The target is a bacterial 50S ribosomal protein L11 methyltransferase. Its modelled binding site is built largely from loops, with nearby helices and strands, and mixes aromatic and proline surfaces with charged side chains.

Target sequence: MSPASADPAAFIRLHTAPAPVPLCPDIRLWQATEITPIWHATEDWLQKNGVPPPFWAFPWAGGQAVARLITDDPALVAGKRVMDFAAGSGLIAIAAMKAGAASVTAVEIDPFAITATGLNADLNGVAITGLTQDIIGQPLSGIDILLAGDVCYERSFAEAALAWFRVLARSGITVLVGDPGRAYLPSQGLDKVATYNVPTTLELEDRAVRVTDVWRVPAG

The binder is a 68-residue minibinder with three helices.

Starting sequence: MAEELRRELEEALRVNPGFIGDALRRLFEIFTRFWRRASPEQREELIRVYLEAMEELKRMAEEKRRRR

Modelled complex:
Amino acid sequence: MSPASADPAAFIRLHTAPAPVPLCPDIRLWQATEITPIWHATEDWLQKNGVPPPFWAFPWAGGQAVARLITDDPALVAGKRVMDFAAGSGLIAIAAMKAGAASVTAVEIDPFAITATGLNADLNGVAITGLTQDIIGQPLSGIDILLAGDVCYERSFAEAALAWFRVLARSGITVLVGDPGRAYLPSQGLDKVATYNVPTTLELEDRAVRVTDVWRVPAG
Amino acid sequence: MAEELRRELEEALRVNPGFIGDALRRLFEIFTRFWRRASPEQREELIRVYLEAMEELKRMAEEKRRRR
Repeated sequence: MSPASADPAAFIRLHTAPAPVPLCPDIRLWQATEITPIWHATEDWLQKNGVPPPFWAFPWAGGQAVARLITDDPALVAGKRVMDFAAGSGLIAIAAMKAGAASVTAVEIDPFAITATGLNADLNGVAITGLTQDIIGQPLSGIDILLAGDVCYERSFAEAALAWFRVLARSGITVLVGDPGRAYLPSQGLDKVATYNVPTTLELEDRAVRVTDVWRVPAG
Repeated sequence: MAEELRRELEEALRVNPGFIGDALRRLFEIFTRFWRRASPEQREELIRVYLEAMEELKRMAEEKRRRR
């Protein structure tokens, strides 16, 4: 039997639990409370089923900062057509709907993450359109604002995404990126719009908070 | 493919090694990129290489916990 590929929702319910997001406590997500058990479950599924690693199970600092910013300043998304790019758990998308977005599309290349987004949207009583697609490089008609968290972990992806974000910004789309200073965040060419102290899990980190900025990608 | 993945994962573990969570996210993203390009026949070896990197990350995390 291939539990993850056959029933991703059952996998998520078995290996995670609903918990509030530290920086956005009115939002609950299906989260891994410890990393070790989900690593073991995922290793079994990788060997048997080819399920990608479960990055969606953790509320990463960049996503939390963006979600908190739009919670604090709903005018950023109210009445607007929003995209949550590389949505992971869907945290940003959920926050945007709760803040009054006209619509939110959550985009991920991993269909398992889109399933997680759907379960999390249900948990919070919001409706989100999921799109499983590699959308980098495409023009976006019908989108007013693109939000992304934690996209600068890996060089080639970060470079492609940031180049695309700049094209989108030049076309008139507002682009905001949350990031705690990851290795491939550009050192120039972004405008800081907010800073948050995001609580961390001490199991993986050596400090209690991760200072996390939300950046606007300028139109030029 | 598998040897290229091994080299990228090993390098990823060396980048800013004090941030275990960042390393975890990097391993996830690198592996996913290779996974999408891989045929079913290539995937078994890619999984083995990835699991080796994950074991090293677990060792790094345990060592860090002991030093606190």

Nothing here is measured: all structures and effects on binding are computed. Each candidate is made from the current lead, the best design so far, and compared with it.

## Candidate 1: K58E

What is the expected effect of K to E at position 58?

Prediction: Binding is likely comparable. The mutation reverses a charge on binder helix 3, but neither version can be placed reliably on the target, so contacts offer no explanation. The starting design stays.

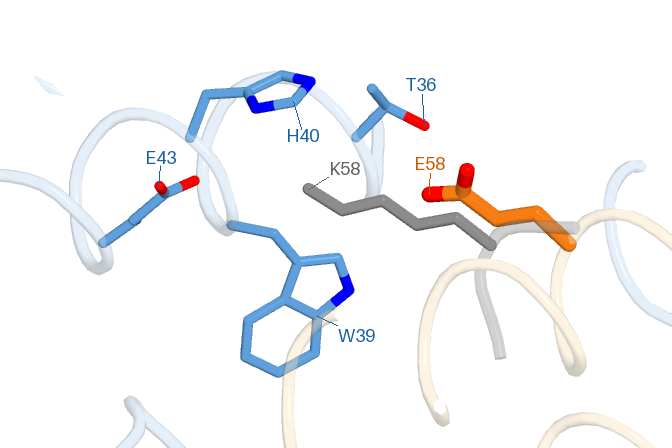
K58E near target W39, H40 and E43, with the old side chain gray, the new one orange and target residues blue. The close-ups each come from a single predicted structure, whose polar contacts are dashed; some don't hold up in repeat predictions, and the text doesn't count them.

## Candidate 2: F19R and R25Y

Would F to R at position 19, with R to Y at position 25, tighten or loosen the grip?

Prediction: Probably neither. A binder loop trades a ring for a charge while helix 2 does the opposite. The docking remains uncertain, and the pair is dropped.

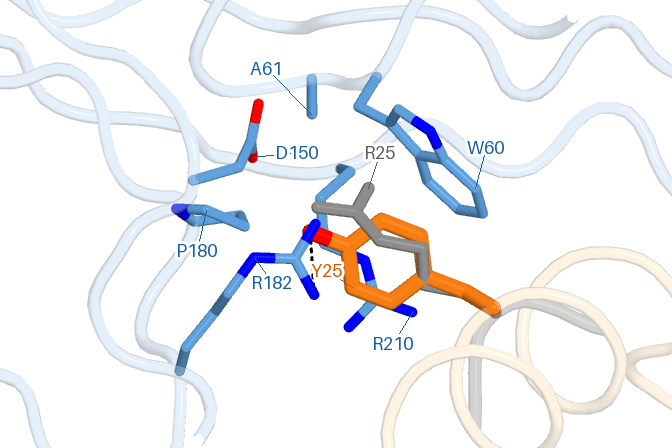
R25Y near target W60, D150 and R182, with the old binder laid onto the new pose.

## Candidate 3: F19R

In which direction does F to R at position 19 alone push binding?

Prediction: Downward, so it is not kept. No dependable pose shows why, though the comparison with candidate 2 suggests that binder Y25 offsets a cost of R19.

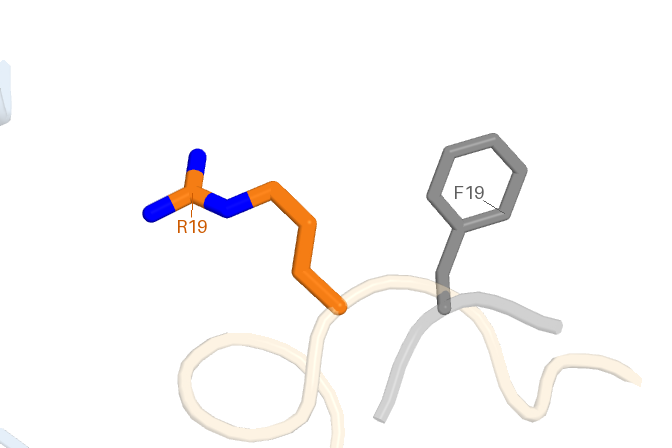
F19R, with the old binder overlaid on the new pose and no target residue close enough to draw.

## Candidate 4: R33P and Y50F

How should R to P at position 33, with Y to F at position 50, affect binding?

Prediction: It is likely impaired, and both are discarded. Proline may disrupt binder helix 2, but helix 3 also loses a hydroxyl, and without a trustworthy pose the cause stays open.

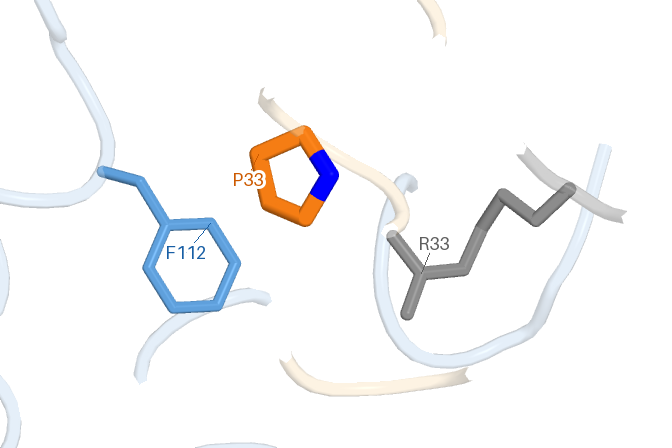
R33P near target F112, with the old binder overlaid on the new pose.

## Candidate 5: R25W and F28I

Would R to W at position 25, with F to I at position 28, strengthen or weaken the hold?

Prediction: Likely neither. These helix 2 mutations leave the binder's placement unresolved, and the starting design remains the current lead.

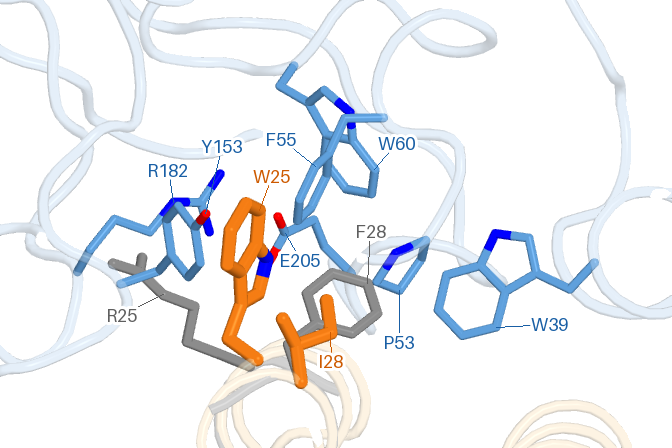
R25W and F28I near target F55, W60 and Y153, with the old binder laid onto the new pose.

## Candidate 6: R25Y and R36Y

Which way does R to Y at both positions 25 and 36 move binding?

Prediction: Sharply upward, and a credible pose appears. On binder helix 2, Y25 rests against target W60, D150, Y153 and R182 and hydrogen-bonds to the D150 backbone. Binder Y36 meets target P52, I109, D110 and P111, hydrogen-bonding to D110.

Tyrosine's ring and hydroxyl plausibly suit these partly polar patches, though neither mutation can take sole credit. Both enter the current lead.

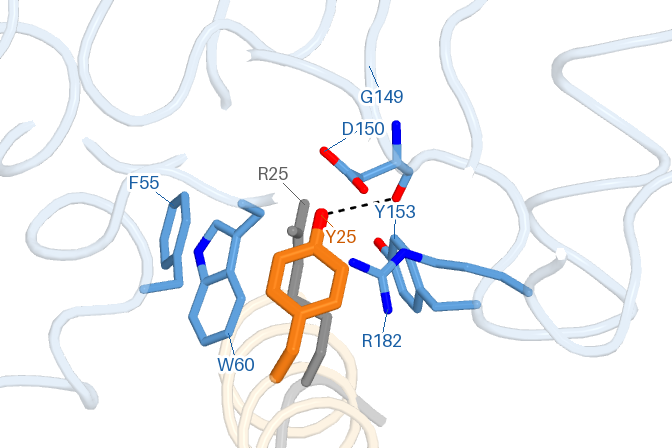
R25Y among target W60, D150, Y153 and R182.

## Candidate 7: R33G

What is expected of R to G at position 33?

Prediction: Binding likely weakens. On helix 2, binder R33 touches target I109 and F157, hydrogen-bonds to Y153 and forms a salt bridge with E154. Glycine keeps none of this and may destabilize the helix. Binder E8 also loses contact with target E154. R33 stays.

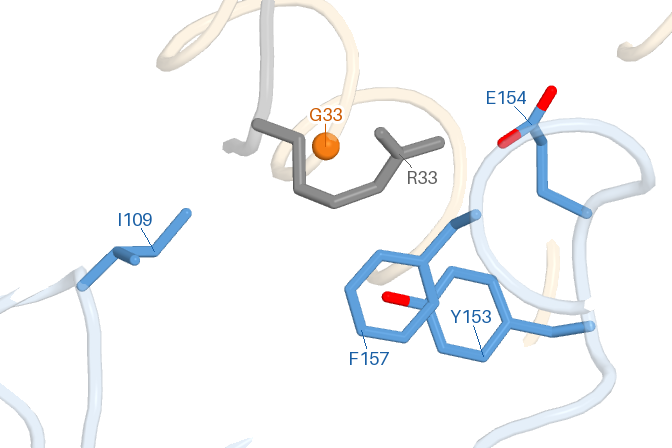
R33G beside target I109, Y153, E154 and F157.

## Candidate 8: E29R

Would E to R at position 29 tighten or loosen the grip?

Prediction: Tighten it. Binder E29, on helix 2, puts a negative charge near target E108. Arginine forms a salt bridge there instead, hydrogen-bonds to the backbone of target A86 and preserves packing against F55 and Y153. Turning repulsion into attraction probably explains the gain, and R29 is carried forward.

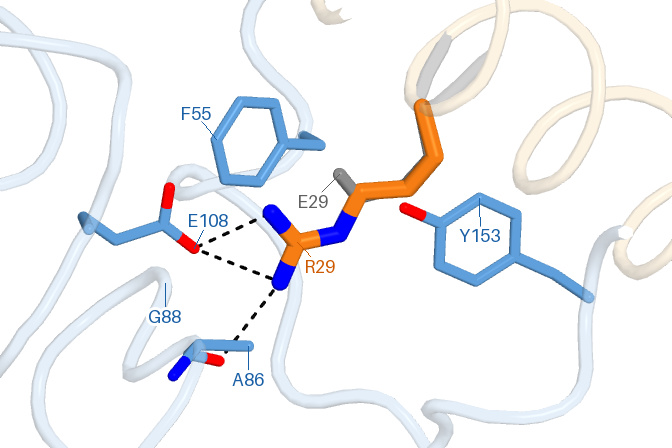
E29R with target F55, A86, E108 and Y153.

## Candidate 9: F28M

In which direction does F to M at position 28 push binding?

Prediction: Nowhere much. Binder F28, on helix 2, lies against target P53, P54, F55 and F58. Methionine exchanges P54 for W60, suggesting that a flexible hydrophobic chain can replace the ring. Binder K64 also loses its packing against target D206. F28 is retained.

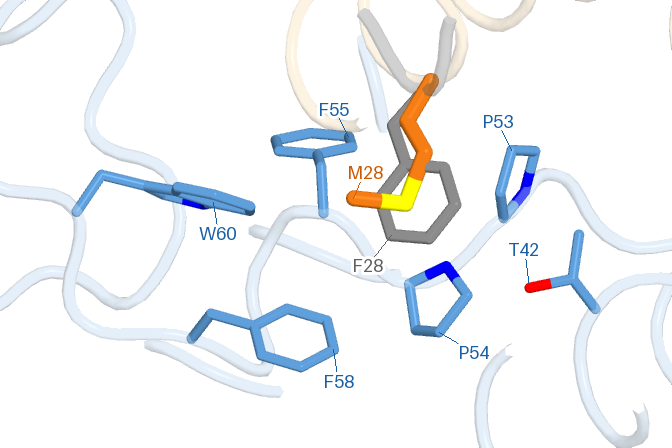
F28M beside target P53, P54, F55, F58 and W60.

## Candidate 10: Y25L and R29W

How does Y to L at position 25, with R to W at position 29, compare with the current lead?

Prediction: Binding is likely much weaker. Binder L25 still reaches target W60, Y153 and R182 but loses D150 and its hydrogen bond. Binder W29 lies against target Y153, E154 and F157, giving up F55, the A86 hydrogen bond and the E108 salt bridge.

Elsewhere, binder E11, L24 and F28 lose links to target Y184, I35 and F58, respectively. Hydrophobic bulk seems a poor substitute for these polar bonds, and neither mutation is kept.

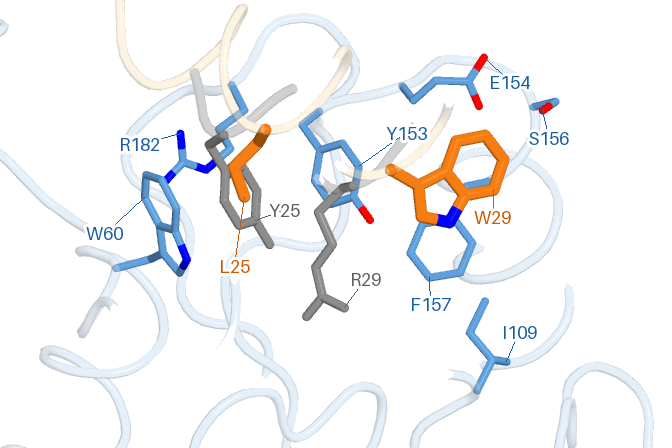
Y25L and R29W among target W60, Y153, E154, F157 and R182.

## Candidate 11: R65M

Would R to M at position 65 firm up or relax the hold?

Prediction: Neither, most likely. Methionine on binder helix 3 settles against target L204, which arginine only grazes. However, binder L24 and Y36 lose target I35 and I109, respectively, perhaps cancelling any benefit. R65 stays.

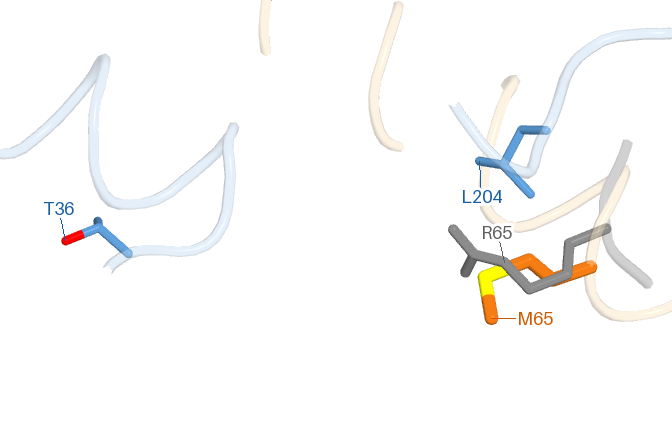
R65M near target T36 and L204.

## Candidate 12: K64T

Which way does K to T at position 64 shift binding?

Prediction: It stays about level. Threonine on binder helix 3 gives up lysine's salt bridge to target D206, which therefore seems dispensable. Binder F28 gains target W60, while binder L24 and Y36 again lose target I35 and I109. The current lead is unchanged.

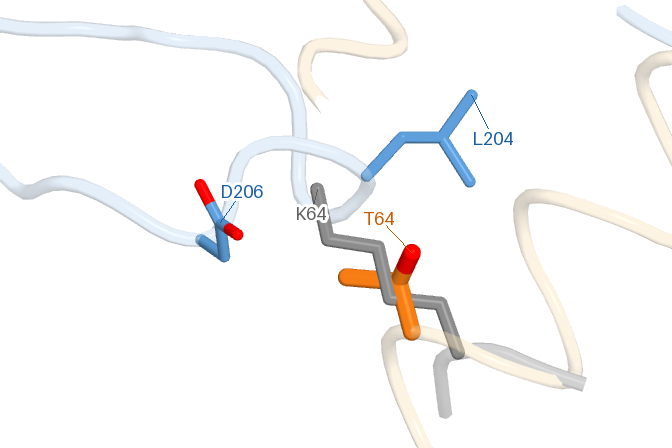
K64T near target L204 and D206.

## Candidate 13: T32K and A61L

What should follow from T to K at position 32, with A to L at position 61?

Prediction: Weaker binding, so both are dropped. Binder K32, on helix 2, trades target P52 for I109 and a salt bridge to E108. Binder L61, on helix 3, keeps target W39 and adds L204. Binder F31 picks up target P52, while binder R33 loses target I109.

These contacts do not readily explain the decline, although lysine might compete with binder R29 for target E108.

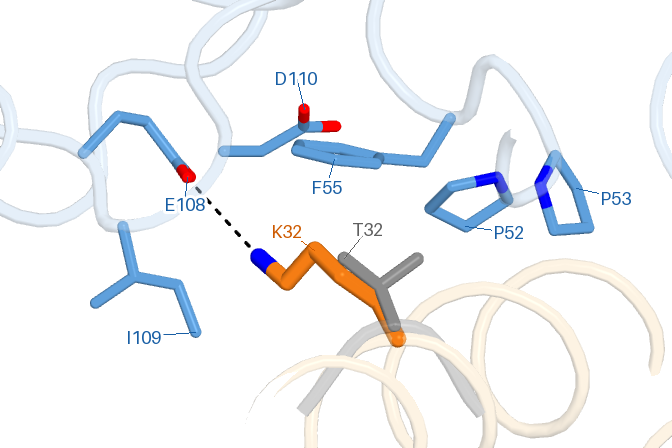
T32K among target P52, F55, E108, I109 and D110.

## Candidate 14: R26A

Would R to A at position 26 tighten or loosen the grip?

Prediction: Tighten it, and A26 joins the current lead. Arginine on binder helix 2 leans on target Y153, which alanine hardly reaches. Binder F28 gains target W60, while binder Y36 and K64 lose packing against target I109 and D206, respectively.

The contacts give no clear reason. Alanine may help by favoring the helix or relieving crowding.

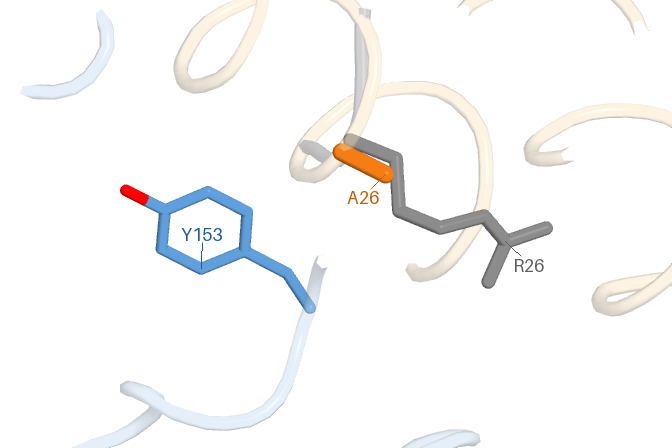
R26A beside target Y153.

## Candidate 15: Y36R and M54L

In which direction does Y to R at position 36, with M to L at position 54, push binding?

Prediction: It barely moves. Binder R36 swaps target P52 for I109 and loses the D110 hydrogen bond, and binder R33 loses its bond to target Y153. On helix 3, binder L54 keeps target W39 and adds E43. Either Y36 is replaceable or leucine compensates. The pair is not adopted.

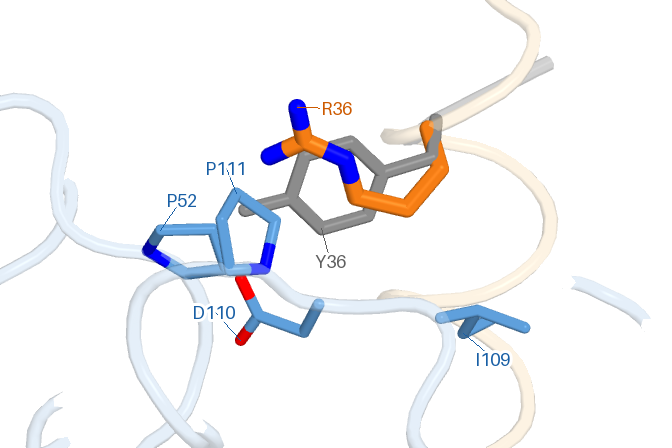
Y36R with target P52, I109, D110 and P111.

## Candidate 16: F28M and L51R

What is the expected result of F to M at position 28, with L to R at position 51?

Prediction: Binding is likely comparable, so the current lead stands. Binder M28 loses target T42 but keeps the proline and aromatic contacts. On helix 3, binder R51 loses target E43 and adds a hydrogen bond to Q47. Binder K64 gains a salt bridge to target E205 and packing against D206. These exchanges may roughly balance.

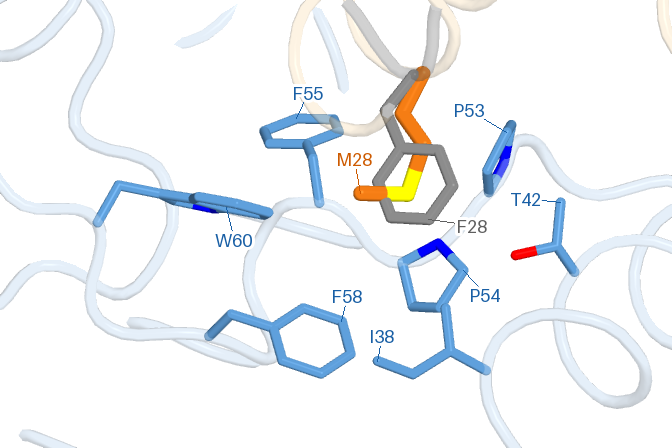
F28M among target T42, P53, F55, F58 and W60.

## What the target wants

The best design overall is candidate 14, carrying R25Y, R26A, E29R and R36Y. It is predicted to bind far better than the start, with a confidently modelled interface.

Final sequence: MAEELRRELEEALRVNPGFIGDALYALFRIFTRFWYRASPEQREELIRVYLEAMEELKRMAEEKRRRR

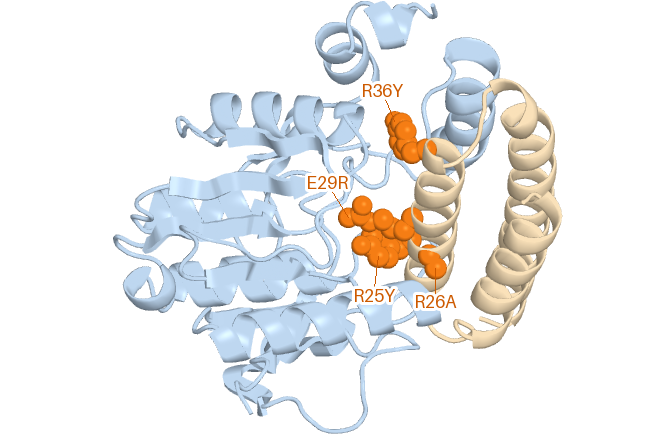
The final complex, with the target pale blue, the binder pale orange and side chains that differ from the start as orange spheres.

The predictions favor an interface centered on binder helix 2 that combines packing with polar bonds. They prefer tyrosine at 25, reaching the backbone of target D150, and arginines at 29 and 33, facing target E108 and E154. Position 28 accepts phenylalanine or methionine against the target's proline and aromatic patch, and alanine beats arginine at 26. Tyrosine fits at 36, though its own contribution is never isolated.

Binder helix 3 adds support, with Y50, M54 and L57 covering the target helix around W39, T42 and L46. The mutations tried at binder positions 64 and 65 make little predicted difference.

The predictions disfavor a negative charge at binder position 29, glycine at 33 and arginine alone at 19. They also disfavor the pairs L25 with W29, P33 with F50, and K32 with L61. Added contacts alone do not ensure stronger predicted binding.